Scientist: The starting design is a nanobody against a DUF3892 domain-containing protein from Bacteroidota.

The target sequence is: MTFKHQVHCVILKEIAGQKVLTHICGKNQKGEMWNIGIEQAASGIATGMWEFFIVHDSKHIPLEFAQTEIGISLTTSGTPQNLLLELTPCNIL

The starting binder is: QVQLVESGGGLVQAGGSLRLSCAVSGRTSSIFSMGWFRQAPGKEREFVAGIIWGGGLPYVADSAKGRFTISRDNAKNSVYLQMDSLKPEDTALYYCAASKSESVLLLPRAEGYDYWGQGTQVTVSS

Predicted starting complex, target first:
Amino acid sequence: MTFKHQVHCVILKEIAGQKVLTHICGKNQKGEMWNIGIEQAASGIATGMWEFFIVHDSKHIPLEFAQTEIGISLTTSGTPQNLLLELTPCNIL
Amino acid sequence: QVQLVESGGGLVQAGGSLRLSCAVSGRTSSIFSMGWFRQAPGKEREFVAGIIWGGGLPYVADSAKGRFTISRDNAKNSVYLQMDSLKPEDTALYYCAASKSESVLLLPRAEGYDYWGQGTQVTVSS
């Protein structure tokens, strides 16, 4: 049983001059915003509980693990890279 | 301690709707997720829908997808299960449950939940 969710925006935090992804966010079928921290999202991907994706050029692009200097994070699969960081910040919405 | 009290069950005709409520009290800051389970006579307890408490991310079982919607109201410390297009097969005792575990592995399973309500009966007639 894998629950699939579209990511619409992200929450970034500046740490030591770098933007660090802390949350991914989306909307449920009623348009209500949800969010989840990177650690729980990554754990759910690793265990097969969740699949997260963005829509870019009418294609679903799944998220996968990314290694950073501060630990596990998320990125879009394949090419182009870094599409997740180009989303609108959730704190504006 | 967390206490959970379900309400909203009852008798309804097939095709009808019900909204179940779960009032949450006690140390609610320790809750990671909330879930609805159901148990029909002679069957094991079955996961229906859950929601991550802090962020509101829902996760709905395939049997309920499209018909049932889980939501929360943090101001009222409540979780709701809106049940539409009800079928006789939905007849069961419905339980609200809460998990303290930040591990997501067991969230669709009863073993992942630490606190349980007493249940509310839903009966769907033909």

How does it sit?

Colleague: Binder CDR2 places L57 against target H5, W34, I36, W50 and F52, all in strands. Binder G55 forms a backbone-to-backbone hydrogen bond with target N35, while binder I52 and Y59 touch target W50 and M49, respectively. CDR3 covers target S43, T47, M49 and W50, and CDR1 reaches target Q40. Numbering is sequential along each chain, with no antibody scheme. All structures and outcomes here are computed predictions, unverified by measurement.

Scientist: The first round is F32S/G55H. Binder F32 rests on target Q40, and G55 bonds to the backbone of target N35. Would the pair strengthen the grip?

Colleague: No, the predicted grip is far weaker, and no reliable pose emerges. Histidine may crowd the backbone pairing, but losing the phenylalanine could also matter. The starting design remains the baseline, the best so far, on which each round builds.

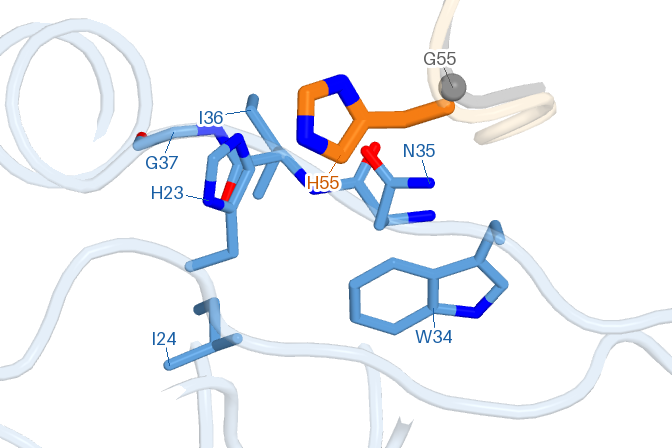
G55H is overlaid on the earlier pose near target W34, N35 and I36, with the old side chain gray, the new one orange and target residues blue. The close-ups each come from a single predicted structure, whose polar contacts are dashed; the text goes by what most predictions agree on, which may be fewer bonds.

Scientist: G55S/L105R changes that same glycine and binder L105, which touches T47 in a target helix. Is it predicted to improve on the baseline?

Colleague: No, it is a large step backward, with no dependable placement on the target. Either the added side chain at the backbone pairing or the new charge could be responsible.

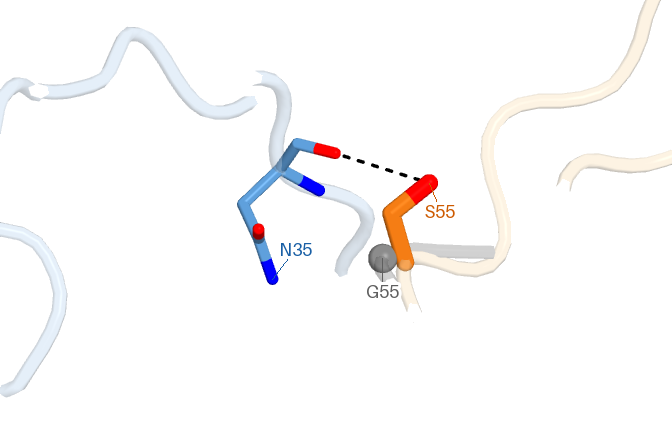
G55S is shown beside target N35.

Scientist: In G56R/L57F, binder G56 only grazes target W34, while L57 sits in the aromatic patch around it. Claim: variant and baseline bind about equally. True or false?

Colleague: False; the variant is predicted to bind far worse, and its position is uncertain. Two adjacent, larger side chains may be hard to fit against the target strands.

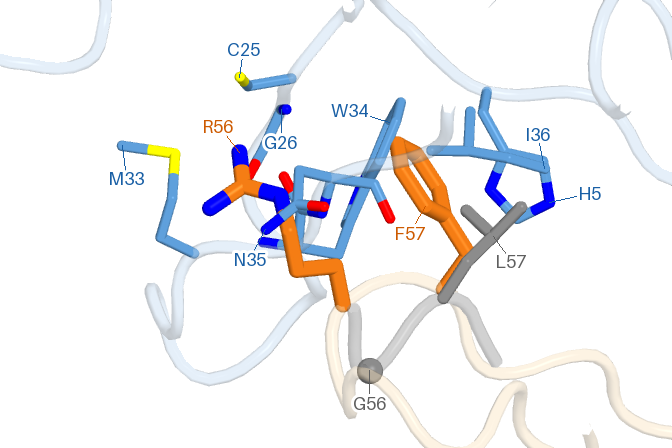
G56R/L57F is overlaid on the earlier pose near target H5, M33, W34, N35 and I36.

Scientist: Binder I52 touches target W50, and binder P108 touches target M49. How does I52L/P108T stack up against the baseline?

Colleague: It is ahead in predicted binding, and both substitutions carry forward. L52 keeps target W50 and adds I36, while T108 keeps target M49 and adds F3. Binder P58 now meets target W34, although binder L57 leaves target I36. Broader coverage of nonpolar surface may explain the gain, but neither substitution can be credited alone.

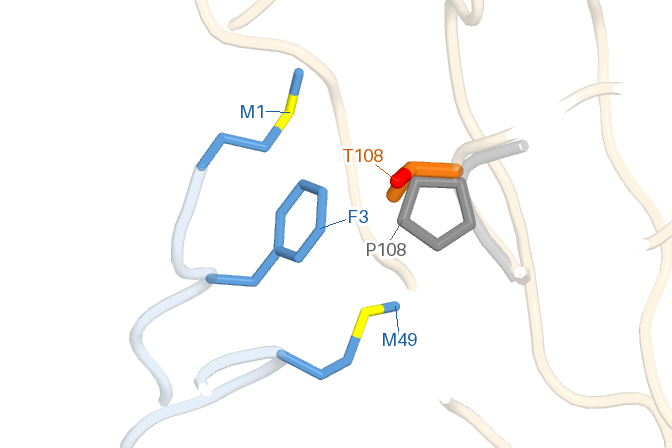
P108T is shown with target M1, F3 and M49.

Scientist: G55S/L57F alters the glycine paired with target N35 and the leucine against target H5, W34, W50 and F52. Briefly, how does it fare?

Colleague: It fares worse in the predictions. S55 touches target N35 and hydrogen-bonds to its backbone, and F57 adds target I36. Binder L107 gains target W50, but binder L52 loses it, and binder Y59 loses target M49. The extra bulk may disturb neighboring packing.

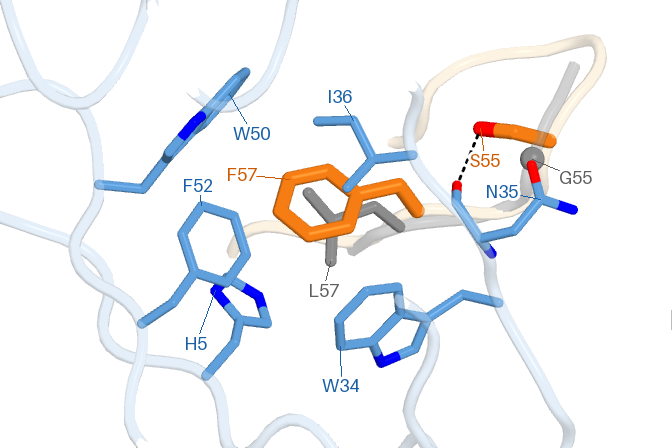
G55S/L57F is shown with target H5, W34, N35, I36, W50 and F52.

Scientist: Binder G54, in CDR2, has no consistent contact with the target. Would G54D strengthen the grip?

Colleague: Yes, it strengthens predicted binding and joins the baseline. D54 only brushes target N35, so contacts do not explain the gain. One possibility is that replacing a flexible glycine steadies the loop.

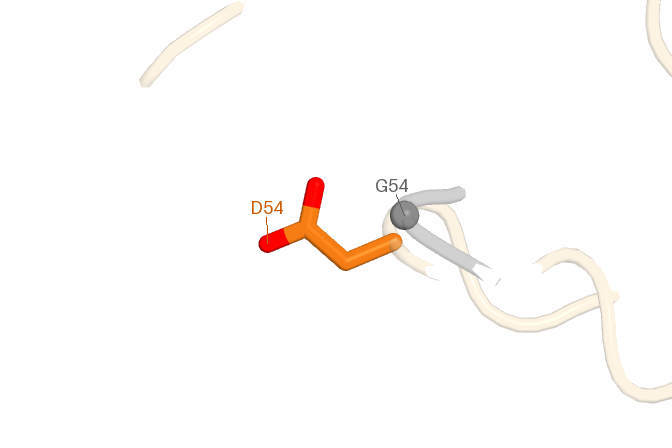
G54D is shown with no target residue close enough to draw.

Scientist: L57Y/Y59V replaces the leucine in the aromatic patch and binder Y59, which now lies against target F3 and M49. Is it a predicted improvement?

Colleague: No, it is a major setback, without a trustworthy pose. Tyrosine may be too large or polar for the patch, and valine may be too short to replace the ring at 59.

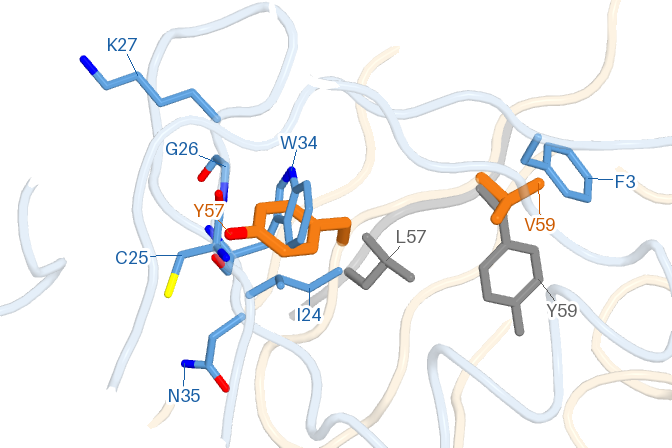
L57Y/Y59V is overlaid on the earlier pose near target F3, K27, W34 and N35.

Scientist: L105R alone replaces the CDR3 leucine on target T47. Claim: it binds about as well as the baseline. True or false?

Colleague: True, the two are predicted to bind about equally, and leucine stays. R105 makes no lasting target contact, which suggests that the leucine's contact contributes little.

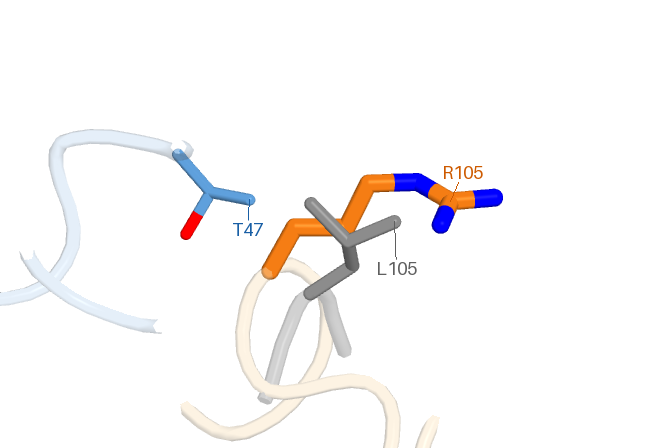
L105R is shown near target T47.

Scientist: Binder G55 pairs with target N35. Binder P58 rests on target W34 and hydrogen-bonds through its backbone to target H5. How does G55N/P58D stack up?

Colleague: It is far behind in predicted binding. N55 touches target N35 but loses the backbone bond. D58 keeps the bond to target H5, trading W34 for contact with N28 and a bond to the Q29 backbone. Contacts appear elsewhere with target M1 and F3, while binder L52 loses target I36 and binder T69 loses its bond to target Q29. The new contacts apparently cannot make up for those lost.

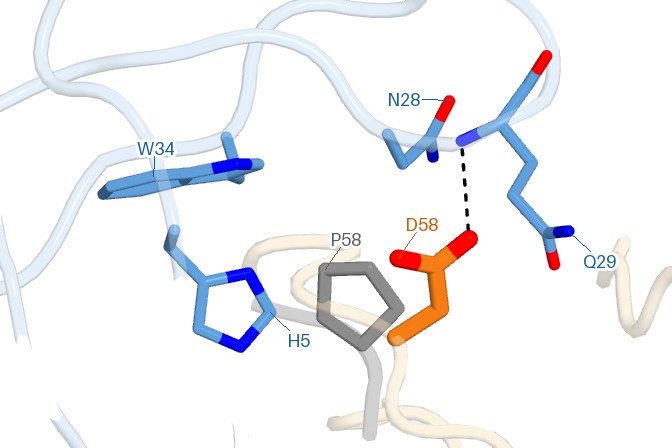
P58D is shown with target H5, N28, Q29 and W34.

Scientist: Y59G/E102S removes the ring on target F3 and M49, plus a CDR3 glutamate that skims target Q40. How does it fare against the baseline?

Colleague: It is predicted to fare far worse, and the pose shifts. G59 and S102 make only glancing contacts. Despite some new contacts elsewhere, binder G55 loses its bond to target N35, binder F32 leaves target Q40, and binder L52 leaves target I36. The tyrosine may help hold the binder in place, though this round does not isolate it.

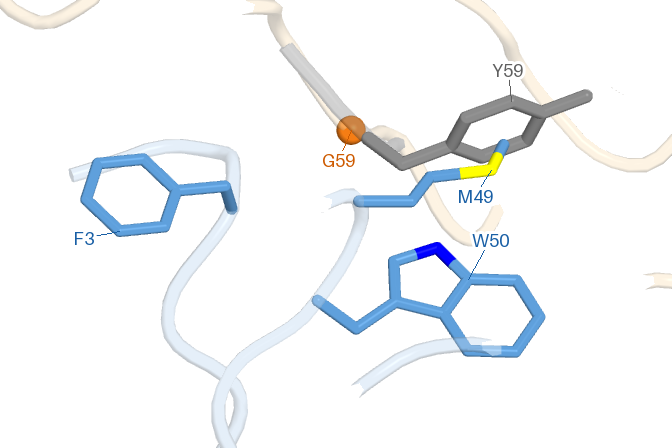
Y59G is shown near target F3, M49 and W50, with the old binder overlaid on the new pose.

Scientist: Binder L52 touches target I36 and W50, and binder L57 touches target H5, W34, W50 and F52. Would L52F/L57V tighten the grip?

Colleague: No, the modelled grip is much weaker. The binder's new phenylalanine keeps target W50 but swaps I36 for Q40. V57 gains target I36 but loses target F52, and binder V104 comes off target W50. The ring may be too bulky, the valine too short, or both.

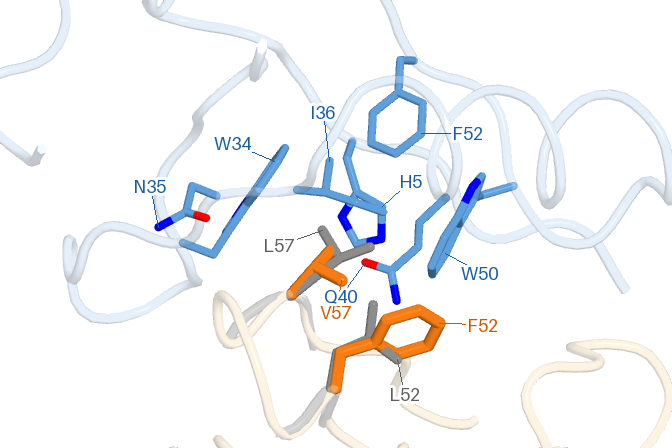
L52F/L57V is shown with target H5, W34, I36, Q40, W50 and F52.

Scientist: D54N changes the aspartate that brushes target N35. Is that predicted to be an improvement?

Colleague: No, it is roughly equal, so aspartate stays. N54 brushes target N35 just as lightly. Since a neutral side chain does as well, the earlier gain probably does not depend on negative charge.

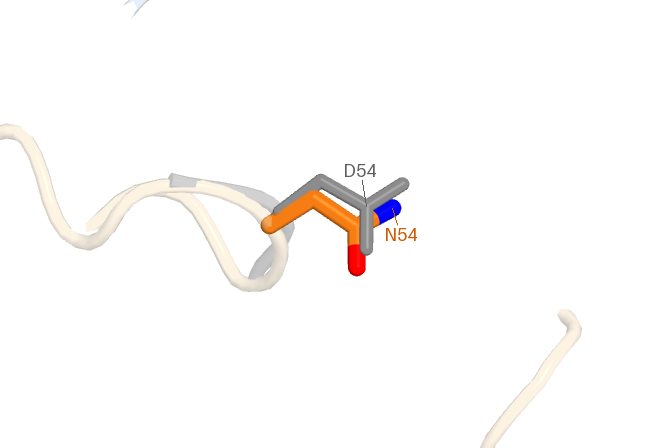
D54N is shown with no target residue near enough to draw.

Scientist: G55D alone changes the glycine paired with target N35. Claim: variant and baseline bind about equally. True or false?

Colleague: False; predicted binding is far worse. D55 keeps the backbone bond and even adds contact with target I36, so the contacts offer no clear explanation. The loop may need a backbone shape that glycine adopts easily, and a carboxylate beside nonpolar surface could add a cost.

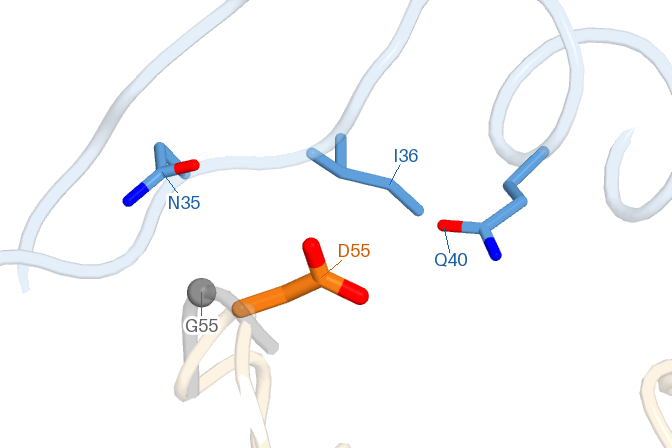
G55D is shown with target N35, I36 and Q40.

Scientist: L57S/E102N replaces the leucine in the aromatic patch and the glutamate skimming target Q40. Where does it stand against the baseline?

Colleague: It is predicted to fall far behind, and no convincing pose forms. Small, polar serine probably covers the patch poorly, although E102N may share the blame.

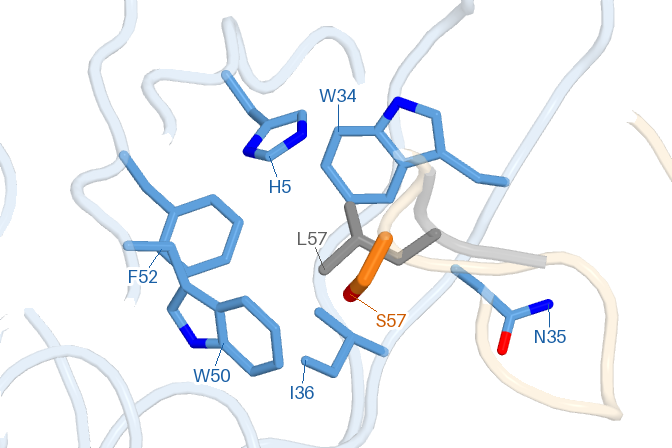
L57S is overlaid on the earlier pose near target H5, W34, I36, W50 and F52.

Scientist: L57I/V104S changes that same leucine and binder V104, which now lies on target M49 and W50. How does it fare?

Colleague: It fares better in the predictions and becomes the baseline. I57 retains target H5, W34, W50 and F52 and adds I36. S104 keeps target M49 and hydrogen-bonds to target T47. Binder P58 and Y59 gain packing against target H5 and W50, respectively, while binder L52 and L105 ease off target I36 and T47. Isoleucine's branching may suit the patch, and serine offers the threonine a polar partner, but their contributions cannot be separated.

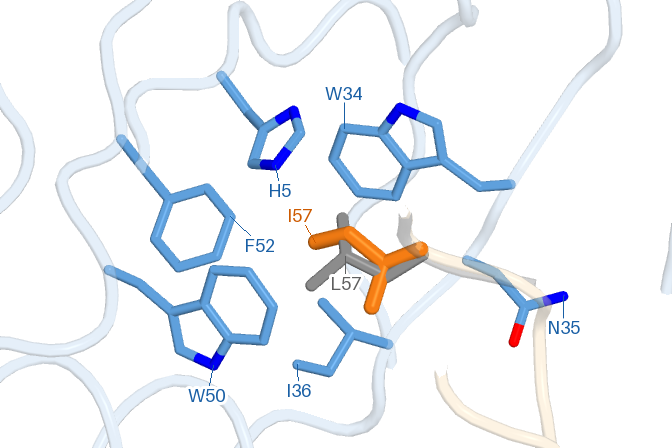
L57I is shown with target H5, W34, I36, W50 and F52.

Scientist: Binder F32 and L105 now only graze target Q40 and T47, respectively. Would F32V/L105R strengthen the grip?

Colleague: No, it greatly weakens the predicted grip and leaves the pose unresolved. Such faint contacts do not explain that. L105R is neutral on an earlier baseline, so suspicion falls on F32V or the combination; the ring may support the binder's own loops.

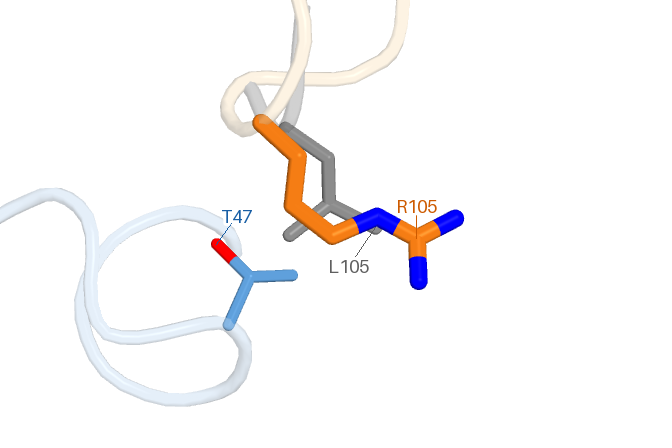
L105R is overlaid on the earlier pose near target T47.

Scientist: G55S alone puts a small side chain on the glycine bonded to target N35. Is it predicted to improve on the baseline?

Colleague: No, it is a large step backward. Like aspartate, serine keeps the backbone bond and touches target I36. Serine is uncharged, so the shared problem is more likely backbone strain or crowding than charge.

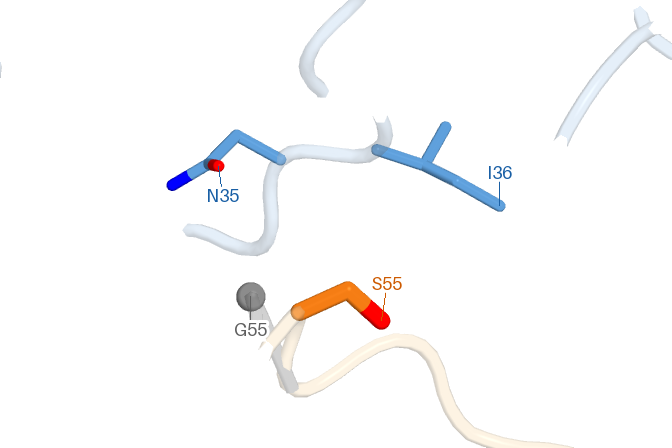
G55S is shown with target N35 and I36.

Scientist: Which design is best overall?

Colleague: It is I52L/G54D/L57I/V104S/P108T, predicted to bind far better than the start, with a confidently modelled interface.

Its sequence is: QVQLVESGGGLVQAGGSLRLSCAVSGRTSSIFSMGWFRQAPGKEREFVAGILWDGGIPYVADSAKGRFTISRDNAKNSVYLQMDSLKPEDTALYYCAASKSESSLLLTRAEGYDYWGQGTQVTVSS

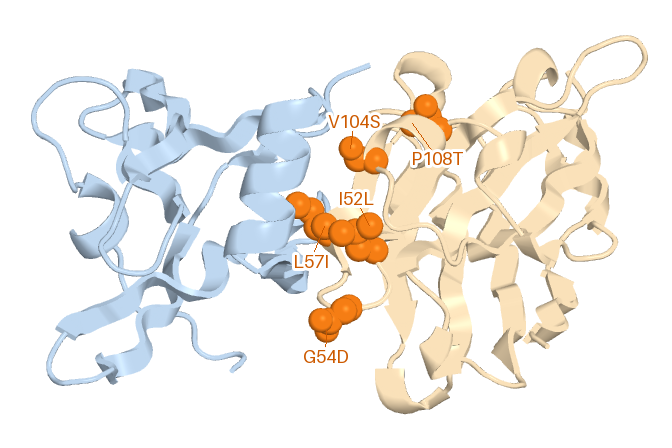
The whole final complex is shown with the target pale blue, the binder pale orange and the side chains that differ from the start as orange spheres.

Scientist: What does this target want from a binder?

Colleague: The predictions favor a CDR2 fitted closely to the target strands. That means glycine at binder 55, pairing with the backbone of target N35, and medium-sized aliphatic side chains nearby: isoleucine at 57 on target H5, W34, I36, W50 and F52, and leucine at binder 52 on target W50. Binder P58 covers target H5 and W34, and the ring of binder Y59 spans target F3, M49 and W50. Binder 54 takes aspartate or asparagine about equally.

In the favored CDR3, S104 bonds to target T47, L107 rests on target M49, and T108 meets target F3. The binder's framework also takes part, with T69 and the backbones of G66 and F68 hydrogen-bonding to target Q29.

The clearest thing to avoid is replacing binder G55, even when its hydrogen bond survives. The predictions also disfavor aromatic or smaller side chains at binder 57, a ring at 52, and replacing F32, P58 or Y59, though that evidence comes only from paired substitutions.